Q: How does this 71-residue minibinder sit on its target, the UPF0235 protein HOE62_19090 from an Alphaproteobacteria bacterium?

Target: MPTPTDTPFDLGPKGLSLQIKLTPNSRANRIDGIEVSEDGPVLKIRVTAVPEKGKANKALIKLLTKETGVAGSRFEVVSGTTSRKKRLNIADDDNALLSQLVEWSKTLSAKN

Starting binder: HRARRELYAILVRQFKRRFRRRGEGLEAFRAFARRYRPRFVRRFGEEGARRLIEEVERAIREFLARRRAAQ

A: All structures and binding effects here are computed, not measured. The binder's first helix supplies L7 and L11, and its second F32 and F40, to surround target loop residue L11. Binder R13, R17 and R21 pair with target acids along the first helix, while Q14, Y36, R39 and R43 hydrogen-bond to target backbone. Each round builds on the parent, the best design so far.

Q: Is the binder swap A3Y beneficial, detrimental or neutral?

A: Detrimental, by prediction. A3, early in the first helix, only grazes target L98 and S99. Tyrosine leaves the binding pose uncertain, perhaps because its ring lacks room.

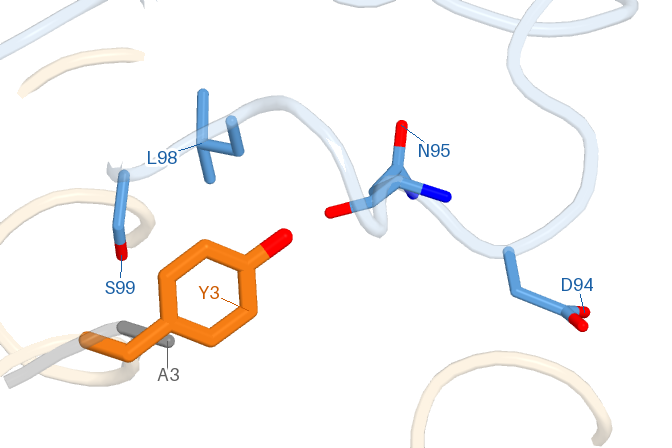
A3Y overlaid on the parent's pose near target L98 and S99, with the old side chain gray, the new orange and target residues blue. Only one of the repeated predictions is pictured each time, with dashes for its possible hydrogen bonds; some don't hold up in repeat predictions, and the text doesn't count them.

Q: Are I10F and R13D together likely to make the binder stickier?

A: No, likely less sticky, with no reliable pose. Binder I10 rests against target D10 and L98, and R13 forms a salt bridge with that same D10. Aspartate may repel it, or phenylalanine may crowd it.

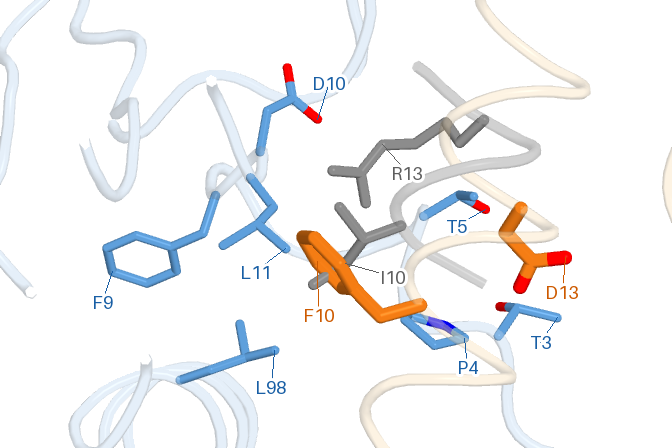
I10F and R13D near target F9, D10 and L98.

Q: What's the effect of R13L with R39T?

A: Strongly negative, as modelled. Binder R13 hydrogen-bonds to the backbone of target T7 and F9, and R39 to that of target P13, D92 and D93. Leucine's side chain cannot donate such bonds, and threonine probably cannot reach.

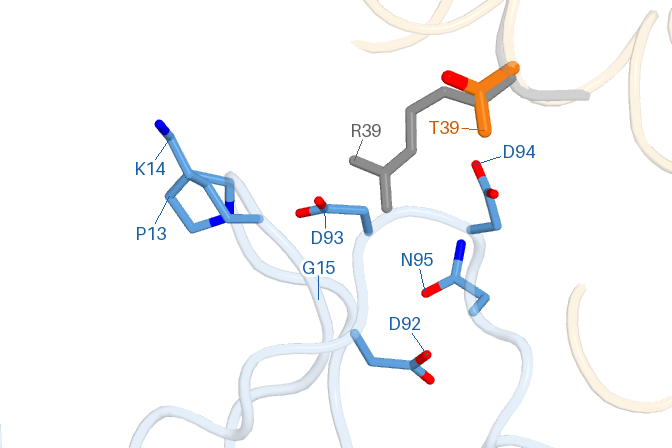
R39T overlaid on the parent's pose near target P13, D92 and D93.

Q: After H1S, how does the binder compare with the parent?

A: It is predicted to bind comparably, so the parent stays. Neither residue, at the binder's tip, keeps in contact with the target.

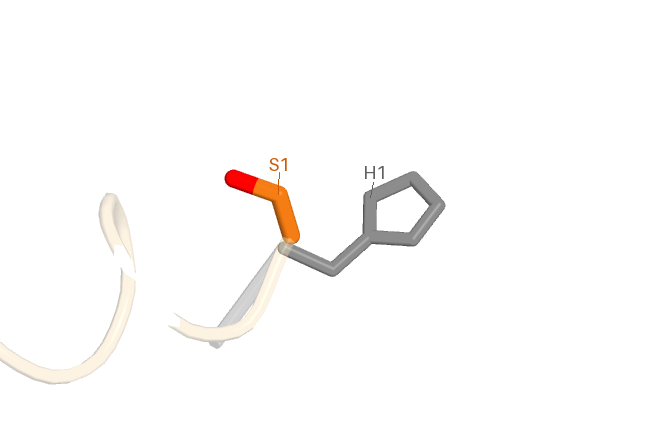
H1S, with no target residue close enough to draw.

Q: Which label fits R13Q?

A: Detrimental, in the prediction. Binder R13 has its backbone bonds and salt bridge, and also leans on target P41. Glutamine yields no dependable pose, so it presumably finds no adequate substitute for these.

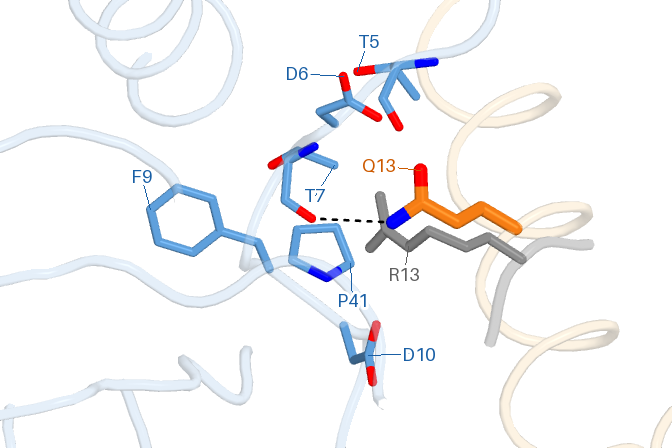
R13Q near target T7, F9, D10 and P41.

Q: Would R21E with Y36F make it stickier?

A: No, it is expected to be less sticky, and its placement is unclear. Binder R21 pairs with target D39, which glutamate may repel. Binder Y36 bonds to the backbone of target G12, probably through the hydroxyl that phenylalanine lacks. Either could matter.

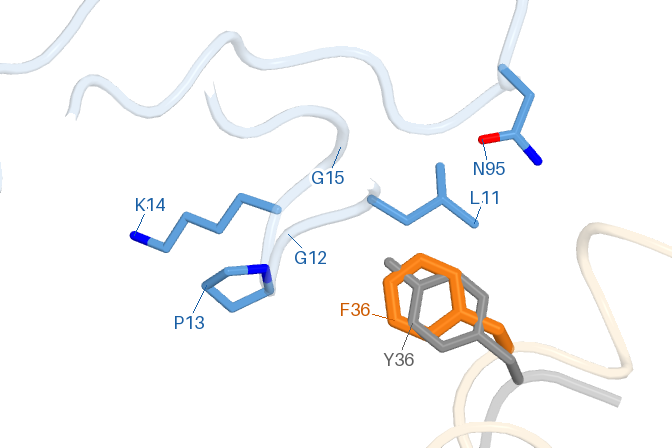
Y36F near target L11, G12 and P13.

Q: And the effect of R39Y, in brief?

A: Strongly negative, computationally, with no convincing pose. Tyrosine probably cannot copy the way this flexible arginine spans the backbone of target P13, D92 and D93.

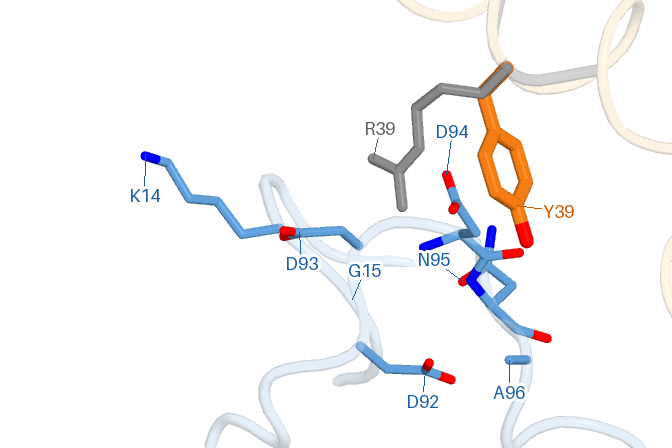
R39Y overlaid on the parent's pose near target D92, D93 and D94.

Q: How does E6D compare with the parent?

A: It is predicted to bind better, and becomes the parent. Binder E6, in the first helix, touches target S99 and V102 and hydrogen-bonds to S99, but lies near the like charge of target E103. Aspartate keeps just the V102 contact. Its shorter reach plausibly eases the repulsion.

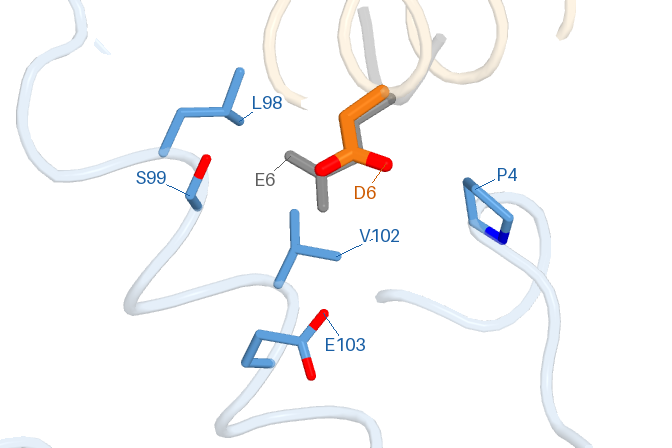
E6D near target S99, V102 and E103.

Q: How would you label R13S with Q14F?

A: Severely detrimental, as computed, and the pose is unresolved. Serine may lose binder R13's hold on target T7, F9 and D10. Binder Q14 lies against target D10 and bonds to the backbone of target L11, a bond phenylalanine cannot make. Their separate costs are unknown.

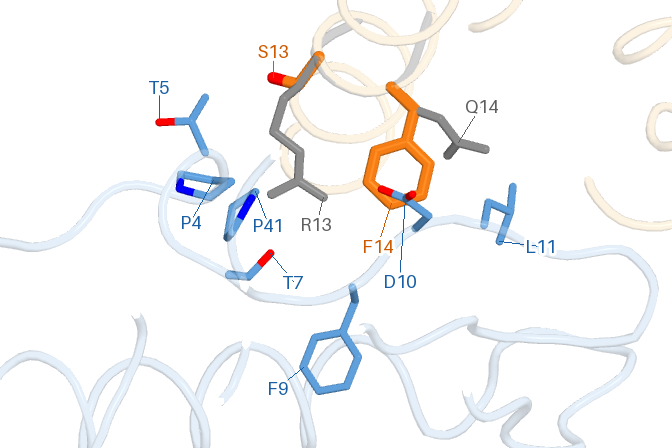
R13S and Q14F overlaid on the parent's pose near target T7, F9, D10 and L11.

Q: Is the binder likely stickier with R17E and R21Y?

A: No, likely less sticky. Binder R17 pairs with target D10 and touches D39 and G40, whereas glutamate sets a like charge beside D10. At binder position 21, tyrosine still touches target E38 and bonds to its backbone, but the salt bridges to E38 and D39 go. This acidic patch seems to prefer positive partners.

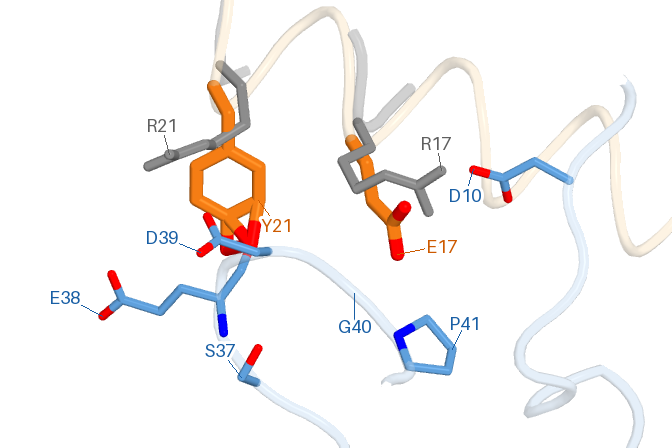
R17E and R21Y near target D10, E38 and D39.

Q: What's the effect of R39Y now that the parent carries E6D?

A: Again strongly negative in the prediction. Here binder R39 bonds only to the backbone of target P13, yet tyrosine still leaves no trustworthy pose. That bond may matter more than it appears.

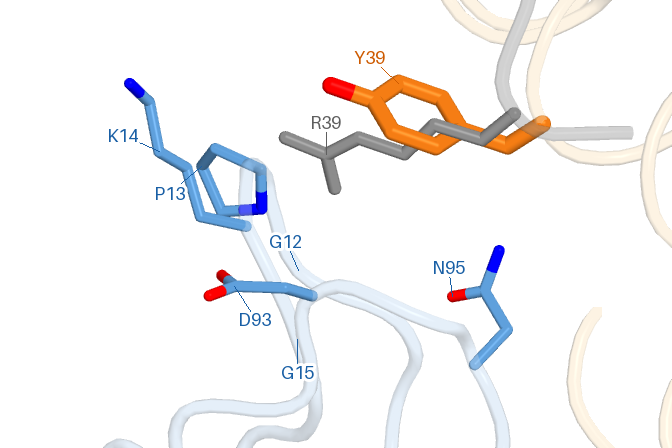
R39Y near target G12, P13 and D93.

Q: How does Q14D with R21L compare?

A: It is modelled to bind far worse than the parent, without a settled pose. Aspartate would put negative charge against target D10, and leucine cannot keep binder R21's salt bridges to target E38 and D39. Both may contribute.

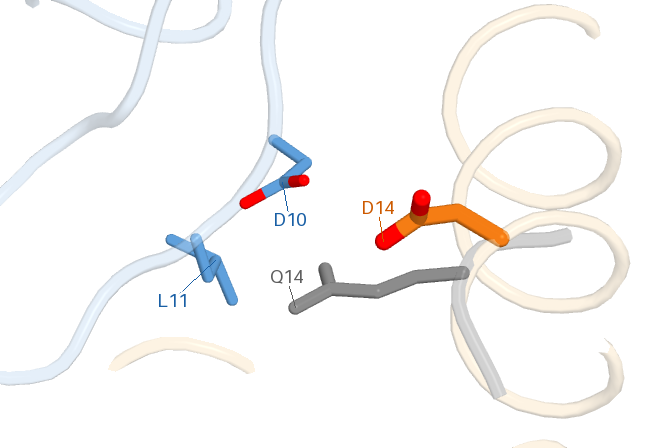
Q14D near target D10 and L11.

Q: Is Q14N beneficial, detrimental or neutral?

A: Detrimental, by prediction. The shorter amide hydrogen-bonds to target D10 instead of the backbone of target L11. Binder R17 also loses its bond to target D39's backbone, and Y36 its contact with target P13, though R42 gains a bond to target D93's backbone. Glutamine's length seems to help seat the binder.

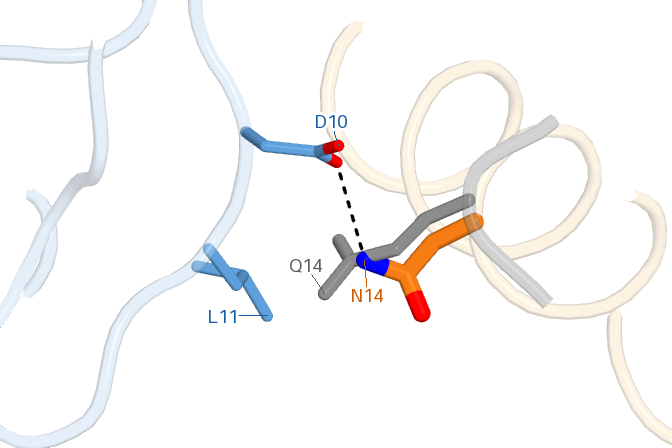
Q14N near target D10 and L11.

Q: Does R43W promise a stickier binder?

A: No, it is expected to be far less sticky, with no clear pose. Binder R43, in the second helix, bonds to the backbone of target N95. A bulky, rigid tryptophan may fit poorly against that acidic loop.

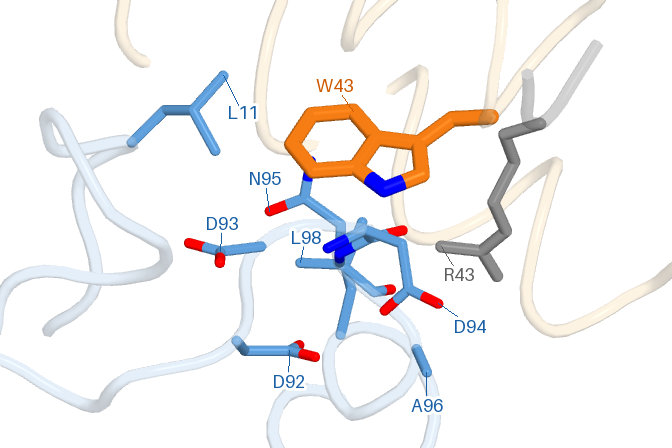
R43W overlaid on the parent's pose near target D93, D94 and N95.

Q: What's the effect of L7K with Q14N?

A: Strongly negative, as modelled, and the pose is uncertain. Binder L7 nestles against target L11 and L98, a greasy setting for lysine. Q14N alone costs less, suggesting that lysine adds to the damage.

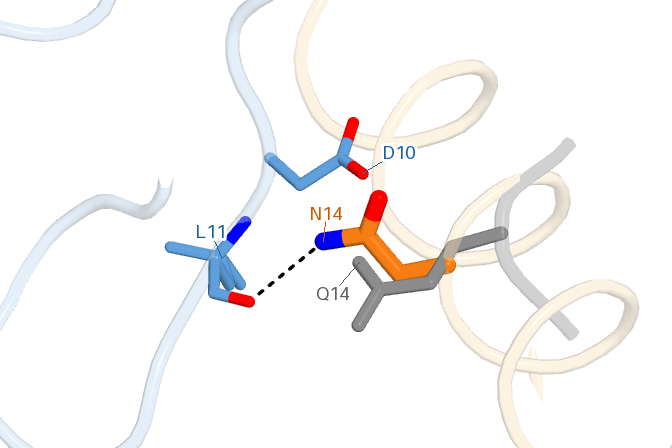
The Q14N swap of this pair, near target D10 and L11.

Q: Where do D6M and R42H leave the binder relative to the parent?

A: It is predicted to bind worse. Methionine keeps the contact with target V102, while histidine loses binder R42's faint touch on target D93. Elsewhere, binder I10 leaves target D10, and R21 loses its salt bridge to target E38. These contacts don't reveal which swap is responsible.

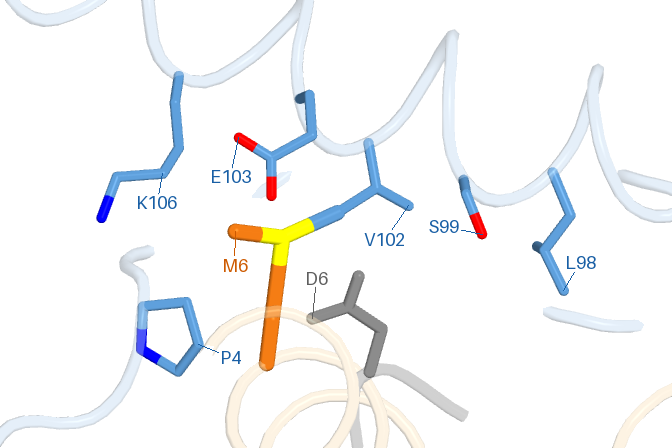
D6M near target S99, V102 and E103.

Q: Which label does I10K get?

A: Severely detrimental, computationally. Binder I10 sits against target D10, so lysine might seem a natural partner, yet no credible pose emerges. With target F9, L11 and L98 nearby, the spot probably needs nonpolar packing.

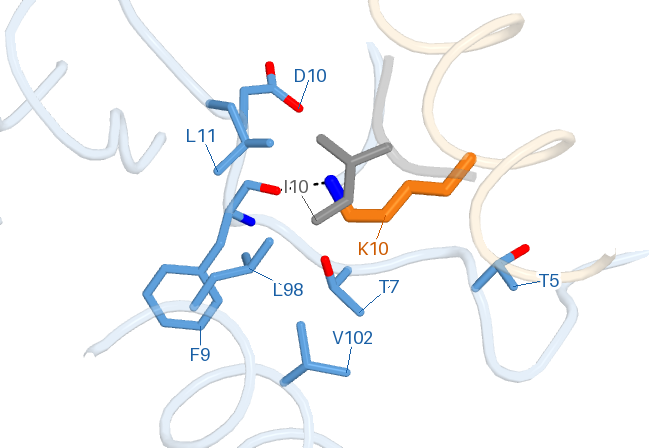
I10K near target F9, D10, L11 and L98.

Q: Are R13N and F19Y likely to make it stickier?

A: Yes, likely stickier, and both carry forward. Binder N13 gives up arginine's bonds to target T7, F9 and D10, and instead touches and hydrogen-bonds to target D6. Binder position 19 makes no lasting target contact either way.

The binder's own D6 gains a bond to target S99, I10 meets target F9, and R17 trades target D39 for P41, while L7 loses target L11. The first helix seems to resettle, though neither swap is tested alone.

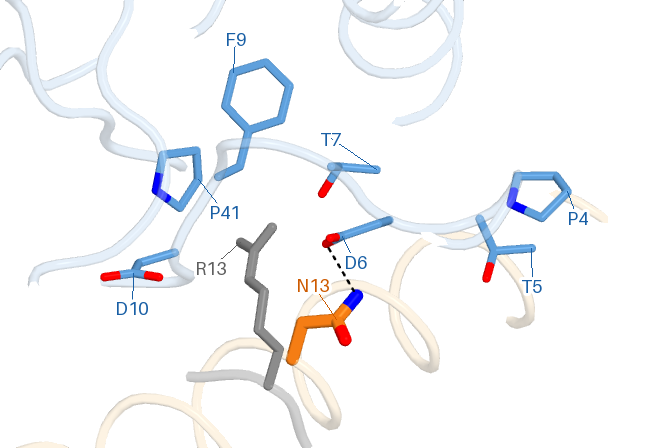
R13N near target D6, T7, F9 and D10.

Q: Which design comes out best overall?

A: The one carrying E6D, R13N and F19Y. It is predicted to bind far better than the start, with moderate confidence in its interface.

Final binder: HRARRDLYAILVNQFKRRYRRRGEGLEAFRAFARRYRPRFVRRFGEEGARRLIEEVERAIREFLARRRAAQ

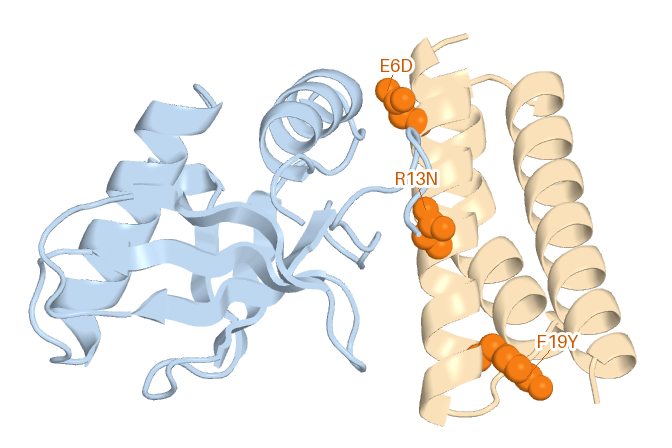
The final complex, with the target pale blue, the binder pale orange and the side chains changed by E6D, R13N and F19Y as orange spheres.

Q: What does this target want from a binder?

A: The predictions favor a nonpolar center: binder L11, F32, Y36 and F40 around target L11, with L7 on target L98 and I10 on target F9 and D10. Around it, they favor side chains that reach the target's loop backbone, such as binder Q14, Y36 and R39, and arginines at 17 and 21 facing target D10 and D39. Binder R43 is preferred to tryptophan, although it has no steady contact in the final complex.

A short aspartate suits binder position 6, near target E103. Position 13 is selective: glutamine fares worse than arginine, while asparagine, accompanied by F19Y, fares better.

The predictions argue against large rings at binder positions 3, 39 and 43, lysine in the nonpolar center, and shortening Q14. Acids at 13, 14, 17 and 21 also look unfavorable, though that evidence comes only from paired swaps.